The binder covered a broad surface of catalase from Paenimyroides, where helices rich in phenylalanine and methionine lay beside strands and loops. The binder itself was a 68-residue miniprotein with two helices.

Target sequence, possibly one domain of the enzyme: MREKLTYTADFDKLSFKEQALLDKLTVAIQKFVRKTPELSQVPYKTRDAHATTYDILQGKFLVDDAFEQQSLFPENVLDATLRISNAHMKIVKGNALPAYGFSLKLSNETKTVANFPLVNFPLFPFNNVSNFLKFFTALNTYFAGNMIQKCWSMLGMTGCIIRIFPHVLHLDFLKNVTQLIKKRNNSLFSFDYHSIGAYRFGNHIVKLKLVPEQAVTEKSAKELFNKRGQYIAKLYIQYAYDLKNQPVNILHKEWKDSPFICVGKFIFTNYADKNDPNVEQSSFNPFESIEAFQPVGRIQHLRNKAYQASLEERRR

Starting binder: MPTFRERRREYEIKMRMLQEAQERMLRAVRDAFGGGSEEAPFLSPLIRIYFALVQFIMFMFDVQFGHQ

Backbone model:
Amino acid sequence: MREKLTYTADFDKLSFKEQALLDKLTVAIQKFVRKTPELSQVPYKTRDAHATTYDILQGKFLVDDAFEQQSLFPENVLDATLRISNAHMKIVKGNALPAYGFSLKLSNETKTVANFPLVNFPLFPFNNVSNFLKFFTALNTYFAGNMIQKCWSMLGMTGCIIRIFPHVLHLDFLKNVTQLIKKRNNSLFSFDYHSIGAYRFGNHIVKLKLVPEQAVTEKSAKELFNKRGQYIAKLYIQYAYDLKNQPVNILHKEWKDSPFICVGKFIFTNYADKNDPNVEQSSFNPFESIEAFQPVGRIQHLRNKAYQASLEERRR
Amino acid sequence: MPTFRERRREYEIKMRMLQEAQERMLRAVRDAFGGGSEEAPFLSPLIRIYFALVQFIMFMFDVQFGHQ
């Protein structure tokens, strides 16, 4: 029997070089904010004006009776909230690539237990933190810069995209892109939803997957709840045992040789439309989770590290 | 120097500011690279795919790794 990999803080640490690039990104973000006041004047809570729209589903999460680590959960039945995001990406006329976000919240009367943001794609093409930080810096500089800076930023972004080309050509990545394209007209409720990054489950490390329990053809929450009254999906985890087969910080590859184990079931019975004022008040920050369910990995921790860099800069 | 409680509040304020900046960036990417592919049919399909890829990357990052 293989022993499950134990979490250590080293999985989350940035190198000296990566921290320096994060500092540069933080400066670029600040310049972007100063140079784009018109974007900041759009009402943030007006979802019709944004690329993403939000619907909220509400219900319960029932921990599976057979799950070995059910004691990690404070209760066997928890309140569950799901926030739905849609990027509305268009590639060709009349066809959109279906990019959806399913952000899960588990809570009880006293606290948030877990936040699990999931996407209908299991992989992320950047696994090199330095390359991603350079890409993101160039993107911020593109919007904030003059014509010469925009040109150089586009070249820099393109160079970063070229560097991920071997990751995009990897068999796992291509397989998942092909499946996404084949399912482009499917209901958002028919997809599997994945944590691309890893999470703690106690002292162990997992990836998460949400799988719908039944075939769903309805393409909106309104339509689904009018016809079925509920959305039901099972939460699965995949344990890490070794970094060769389950790499924590390499995000363009699927984890191999580890089974998906059912943790429990979500039963969502209510929904709120994107225009509901309560939707705009919800926070799905995965770092607000209890210690047992904290995010793992360097890319997931970039925002916390950026705060440290911003605090040091203000000291000047 | 700030007390522990003051440092906690500064952390929370700064994290909200970074979250707002990221959400603003996602809107900017959508406005510049997303809807424009339909509005500018003279652009080559390769450029449209590049724009879609940038938007997809930033959407995944916003949901998975940077969302607060």
């Amino acid at each position: 029997m293989r022993e499950k990999l134990t979490y250590t803080a080293d999985f989350d640490k940035l190198s000296f070089k990566e921290q320096a690039l994060l500092d540069k990104l933080t400066v670029a973000i600040q310049k972007f904010v100063r140079k784009t006041p018109e974007l900041s004047q759009v009402p943030y809570k007006t979802r019709d004006a944004h690329a993403t729209t939000y619907d909220i589903l509400q219900g319960k999460f029932l921990v599976d009776d057979a799950f070995e680590q059910q004691s990690l959960f404070p209760e066997n039945v928890l309140d569950a909230t799901l926030r739905i995001s849609n990027a509305h990406m268009k590639i060709v006329k009349g066809n959109a690539l279906p990019a959806y976000g399913f952000s899960l919240k588990l809570s009880n009367e006293t606290k948030t237990v877990a936040n699990f943001p999931l996407v209908n794609f299991p992989l992320f093409p950047f696994n090199n933190v330095s390359n991603f930080l350079k890409f993101f810096t160039a993107l911020n500089t593109y919007f904030a810069g003059n014509m010469i800076q925009k040109c150089w930023s586009m070249l820099g972004m393109t160079g970063c995209i070229i560097r991920i080309f071997p990751h995009v050509l990897h068999l796992d990545f291509l397989k998942n892109v092909t499946q996404l394209i084949k399912k482009r007209n499917n209901s958002l409720f028919s997809f599997d939803y994945h944590s691309i990054g890893a999470y703690r489950f106690g002292n162990h490390i997992v990836k998460l997957k949400l799988v719908p329990e039944q075939a769903v053809t309805e393409k909106s929450a309104k339509e689904l709840f009018n016809k079925r009254g509920q959305y039901i999906a099972k939460l699965y985890i995949q344990y890490a045992y070794d970094l060769k087969n389950q790499p924590v910080n390499i995000l363009h590859k699927e984890w191999k040789d580890s089974p998906f184990i059912c943790v429990g079931k979500f039963i969502f019975t209510n929904y709120a439309d994107k225009n509901d004022p309560n939707v705009e008040q919800s926070s799905f920050n995965p770092f607000e989770s209890i210690e047992a369910f904290q995010p793992v990995g360097r890319i997931q921790h970039l925002r916390n590290k950026a705060y440290q860099a911003s605090l040091e800069e203000r000291r000047r | 120097m700030p007390t522990f409680r003051e440092r906690r509040r500064e952390y929370e304020i700064k994290m909200r500011m970074l979250q707002e900046a990221q959400e603003r960036m996602l809107r900017a990417v959508r406005d510049a690279f997303g809807g424009g592919s339909e509005e500018a049919p003279f652009l080559s399909p390769l450029i449209r795919i590049y724009f879609a890829l940038v938007q997809f990357i930033m959407f995944m990052f916003d949901v998975q790794f940077g969302h607060q």

All structures and outcomes here were computed, and none was measured at the bench. Each variant was made from the template, the best design so far, and its substitutions were kept only if it improved on that template.

F4->Y left predicted binding essentially unchanged. Neither ring made a steady contact from this position early in helix 1, so the added hydroxyl apparently had nothing to engage.

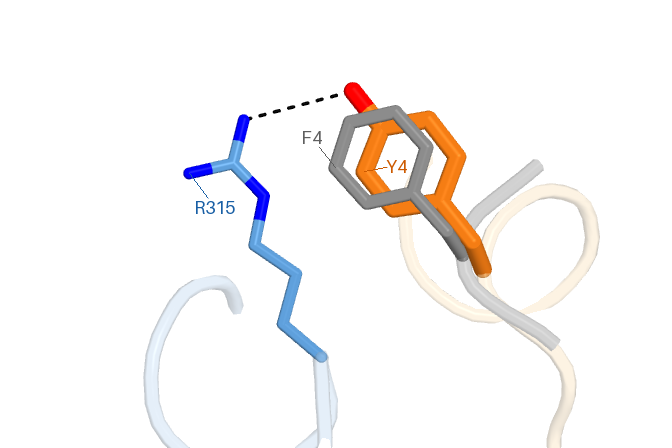
F4->Y near target R315, with the old binder laid onto the new pose, the old side chain gray, the new one orange and the target blue. The close-ups each come from a single predicted structure, whose polar contacts are dashed; a bond that most other predictions lack is treated as absent in the text.

Y50->R in helix 2 caused a large predicted loss. The tyrosine had rested against target M154, T158 and I161 and hydrogen-bonded to T158. With arginine, the binder could not be placed reliably. This mostly nonpolar patch probably suited a hydroxyl-tipped ring much better than a flexible, charged chain.

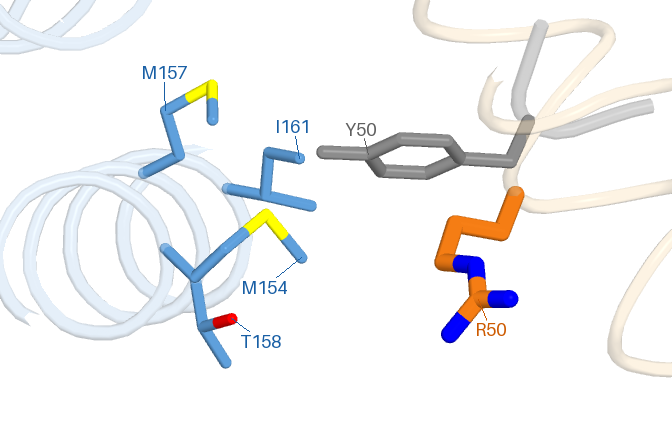
Y50->R beside target M154, M157, T158 and I161.

A variant combining M17->Q, R48->N, M58->V and M60->Q was predicted to bind better and became the template. In helix 2, M60 had lain against target F121, F124 and I196; glutamine kept F124 and added a hydrogen bond to the backbone of target L123. V58 retained target F136 but gave up L139, while positions 17 and 48 had little or no contact. The new hydrogen bond plausibly contributed, though no substitution was tested alone.

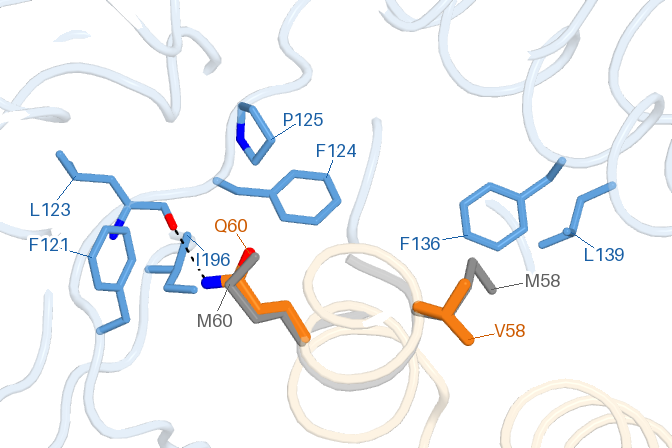
M60->Q and M58->V among target F121, L123, F124, F136 and L139.

Together, Y11->F, G35->P and Q64->E gave a large predicted loss, leaving no dependable pose. Y11 had contacted target Y307 and L311, loop residue G35 had made backbone hydrogen bonds with target K90 and K93, and Q64 had bonded to the backbone of target P117 and H194. Proline lacks a backbone NH, and glutamate lacks glutamine's side-chain donor, so either could have been disruptive.

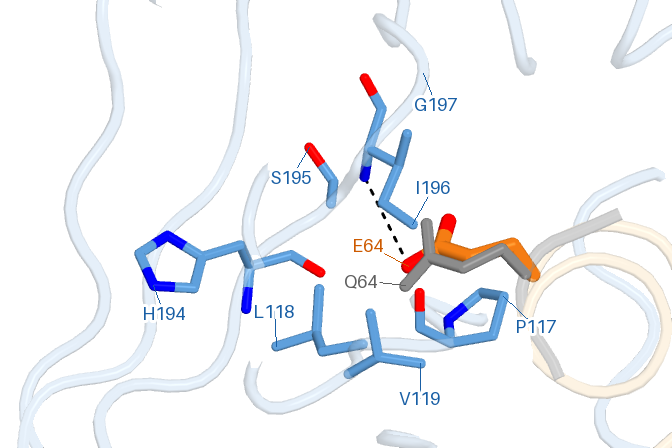
Q64->E near target P117, V119, H194 and I196.

With R24->K, A32->Y and V63->P, the binder was predicted to bind far worse, and its placement became uncertain. R24 had stretched across target F32, L39 and S40, hydrogen-bonding to V33 and T36. A32 had touched target F143, and V63 target G101 and V119. Lost arginine bonds, crowding by tyrosine or distortion of helix 2 by proline might each have contributed.

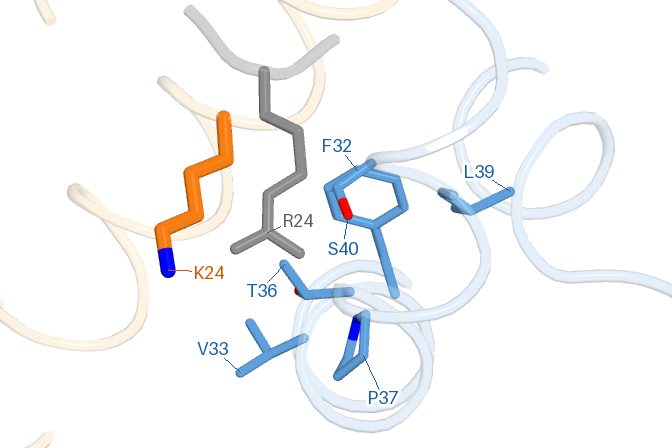
R24->K beside target F32, V33, T36, L39 and S40.

Q68->H at the C-terminus made no appreciable difference to predicted binding. Histidine preserved the backbone hydrogen bond to target R83, leaned on R83 and Y54, and hydrogen-bonded to Y54. Why these extra contacts brought no benefit was unclear.

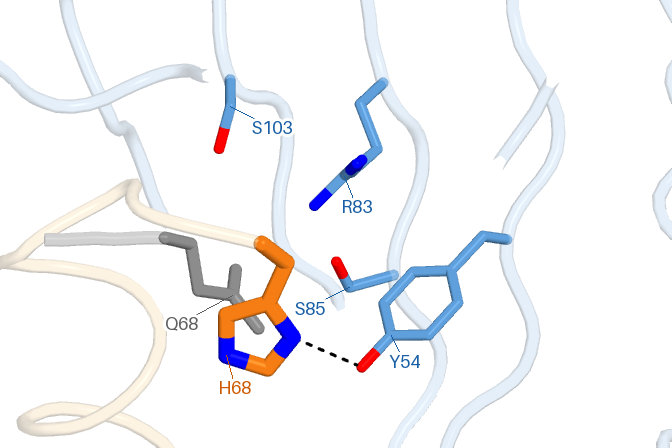
Q68->H near target Y54, R83, S85 and S103.

E12->L, R24->M and F61->P led to a large predicted loss and a different pose. M24 lacked the arginine's hydrogen bonds and only brushed target V42 and R47. F61 had met target F132, F136 and R303, whereas P61 lay against target T52. Position 12 had little contact either way. Lost polar anchoring and a proline within helix 2 were both plausible causes.

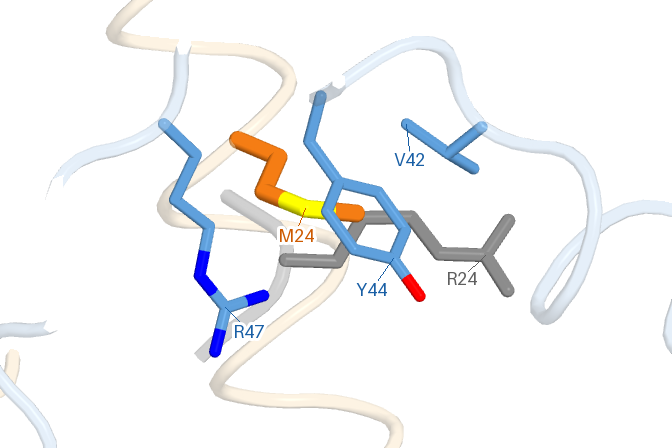
R24->M near target V42, Y44 and R47, with the old binder laid onto the new pose.

The combination of E38->H, F56->I and Q64->M was predicted to bind about as well as the template. Position 38 still only skimmed target K93, while position 56 exchanged target M89 and F121 for L97. M64 gave up the glutamine's hydrogen bonds but nestled against target I196 and Q300, so new packing may have offset what was lost.

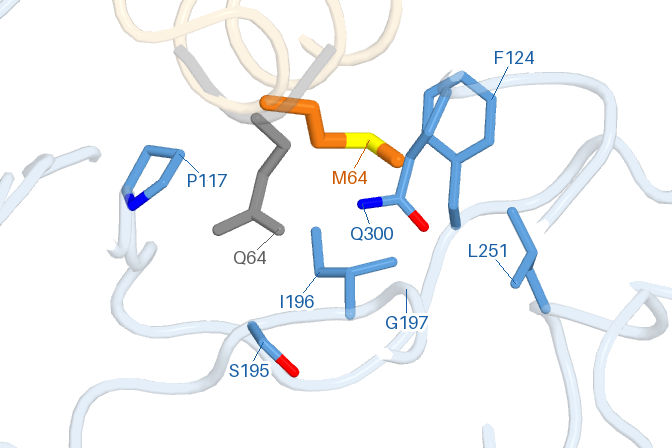
Q64->M among target P117, S195, I196 and Q300.

After L18->D, G35->E, G36->Y and Y50->T, predicted binding fell sharply and no reliable pose remained. The backbone of L18 had bonded to target R303, and the two glycines to the backbone of target K90, I91 and K93. Replacing the glycines may have restricted the loop, while threonine was probably too short to cover the tyrosine's patch.

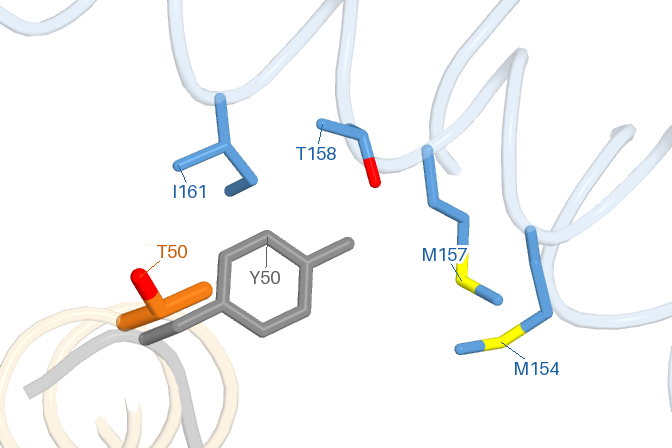
Y50->T beside target M154, M157, T158 and I161.

F61->T alone produced a predicted gain and was carried forward. Threonine stayed against target F132 and F136 but no longer reached R303. Elsewhere, binder E10 formed a salt bridge with target R314, and binder Q68 a hydrogen bond with target S85. A compact residue that retained its backbone NH may have let helix 2 settle more comfortably.

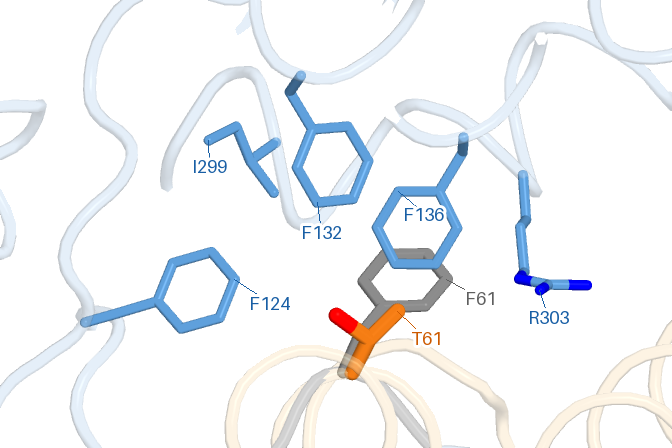
F61->T among target F124, F132, F136 and R303.

Pairing Q64->M with Q68->L improved predicted binding and gave a new template. M64 lost its hydrogen bonds but stayed against target V119 and I196. Position 68 left target R83, S85 and F284 for L25, F132 and F136, a nonpolar setting suited to leucine. The pose shifted, bringing binder P2 onto target L311 and binder F4 onto target Y54. Since Q64->M had appeared in a neutral variant, the gain may have depended on the leucine or the wider rearrangement.

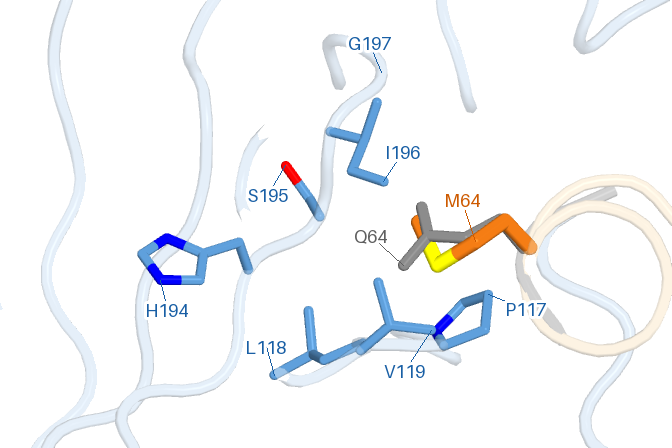
Q64->M beside target P117, V119, H194 and I196.

The variant with N48->P, F56->V and G66->Y was predicted to bind worse, and its pose moved. Valine only grazed target M89 and L97, where phenylalanine had pressed against M89 and F121. P48 remained marginal to the interface but may have strained helix 2. Y66 gained packing against target R303, evidently without compensating.

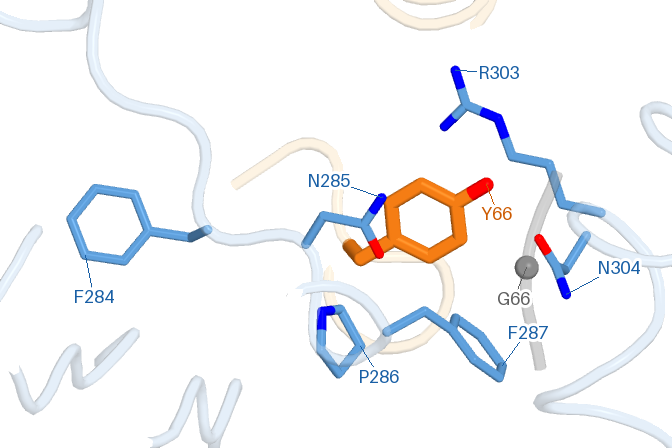
G66->Y near target F284, N285 and R303, with the old binder laid onto the new pose.

R8->T, R16->V, Q55->R and F59->D brought a large predicted loss, with no trustworthy placement. R8 had hydrogen-bonded to target Y54 and N86, R16 had paired with target E38, and Q55 had rested on target M89. F59 had lain against target A87, A99 and Y100, where burying a carboxylate would probably be costly, although the lost arginines could also have mattered.

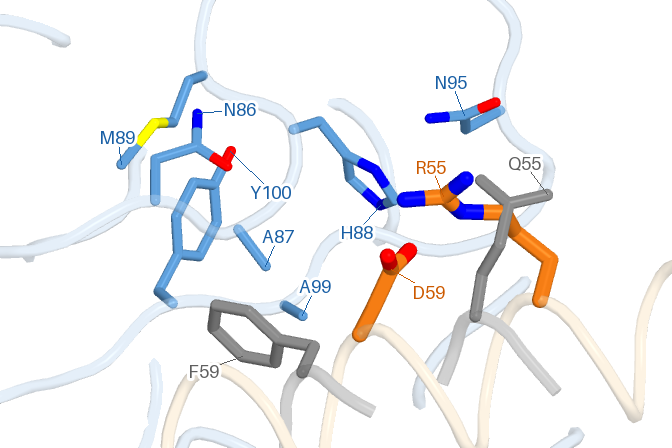
F59->D and Q55->R near target A87, M89, A99 and Y100.

Introducing P2->Y, R9->K, K14->S and H67->M weakened predicted binding. The pose shifted, and none of the new residues held a steady contact. P2 had met target Y307 and L311, while K14 had spanned target F32 and F143 and bonded to N140; the other two had been peripheral. Serine could hardly replace lysine's long nonpolar stem, and that loss may have loosened helix 1.

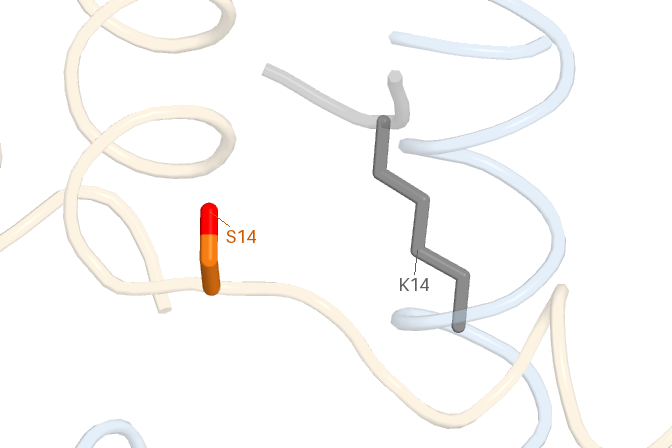
K14->S with the old binder laid onto the new pose and no target residue close enough to draw.

Q55->K, F56->M and F65->M, all in helix 2, yielded a predicted gain and entered the template. K55 kept target M89 and added a hydrogen bond to the backbone of K90. M56 fitted against target M89 and L97, and position 65 moved from target F124, I299 and Q300 to R303 and Y307. Long, flexible side chains may have followed this surface better, but their separate effects were unresolved.

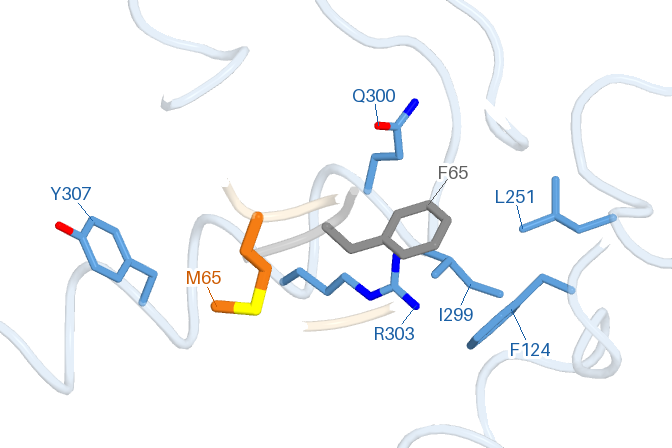
F65->M among target F124, I299, Q300, R303 and Y307.

With F4->Y, V58->L and H67->L, the result was a predicted loss. F4 had contacted target Y54, R83 and E280, with a backbone hydrogen bond to E280; tyrosine kept only R83 and added V279. Position 58 remained loosely engaged, and position 67 stayed on target Y307. The hydroxyl, harmless when position 4 was free, may have fitted poorly once that position joined the interface.

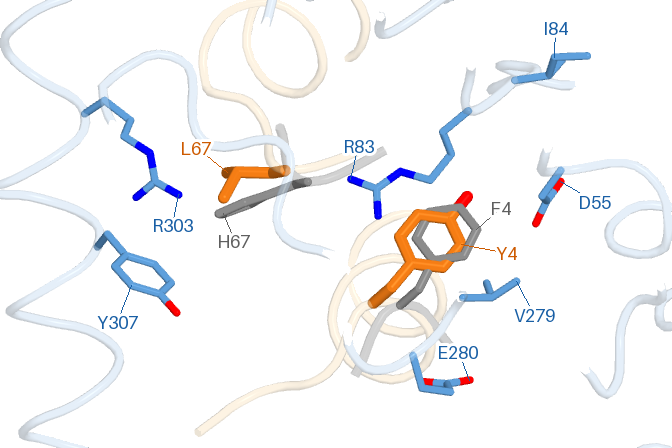
F4->Y and H67->L near target R83, V279, E280 and Y307.

A variant carrying F4->Q, Q17->F, I49->Y and T61->R was predicted to bind far worse. In its shifted pose, Q4 had no steady contact, and position 17 traded hydrogen bonds with target F143 and K150 for packing against Q30 and V33. Position 49 lost a faint touch on target F165. R61 lost the threonine's bond to target R303 and placed a charge against F132 and F136, probably a poor match.

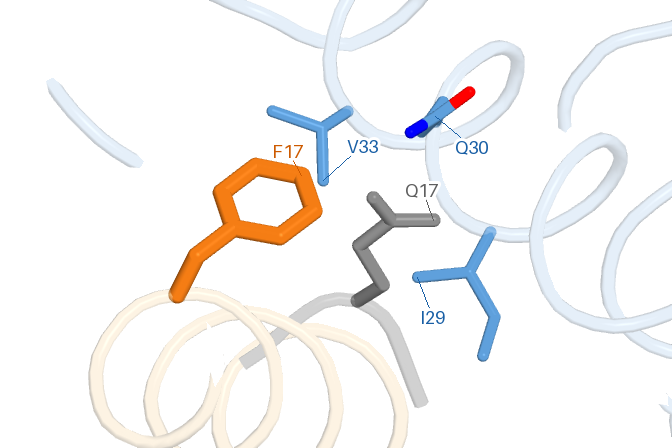
Q17->F near target I29, Q30 and V33, with the old binder laid onto the new pose.

The best design carried M17->Q, R48->N, Q55->K, F56->M, M58->V, M60->Q, F61->T, Q64->M, F65->M and Q68->L. It was predicted to bind far better than the start, with a confidently modelled interface.

Final binder: MPTFRERRREYEIKMRQLQEAQERMLRAVRDAFGGGSEEAPFLSPLINIYFALVKMIVFQTDVMMGHL

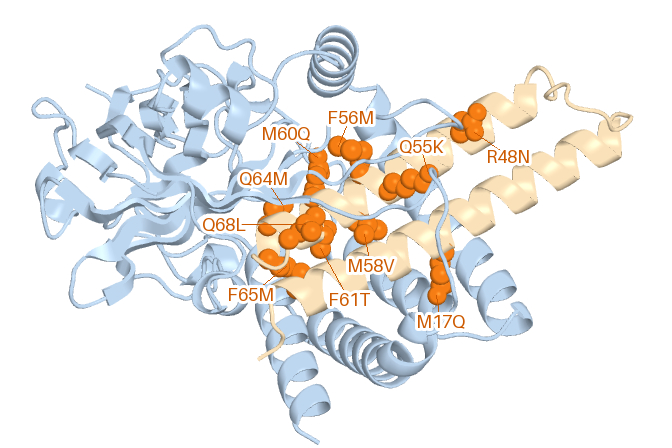
The final complex, with the target pale blue, the binder pale orange and side chains that differ from the start as orange spheres.

The predictions favored a largely nonpolar helix 2: Y50 on target M154, T158 and I161, I57 on target F124 to F126, and F59 on target A87, A99 and Y100. They preferred compact threonine at binder position 61 and, in combinations, methionines at 56, 64 and 65, with K55 and Q60 hydrogen-bonding to the target backbone. In the final pose, helix 1 supplied F4 against target Y54 and R83, K14 across target F32 and F143, and Q17 bonded to target F143 and K150. The clearest change to avoid was arginine at position 50. On the weaker evidence of combined substitutions, the predictions also disfavored new prolines in helix 2, replacement of the loop glycines at 35 and 36, acidic residues at 59 or 64, and arginine at 61.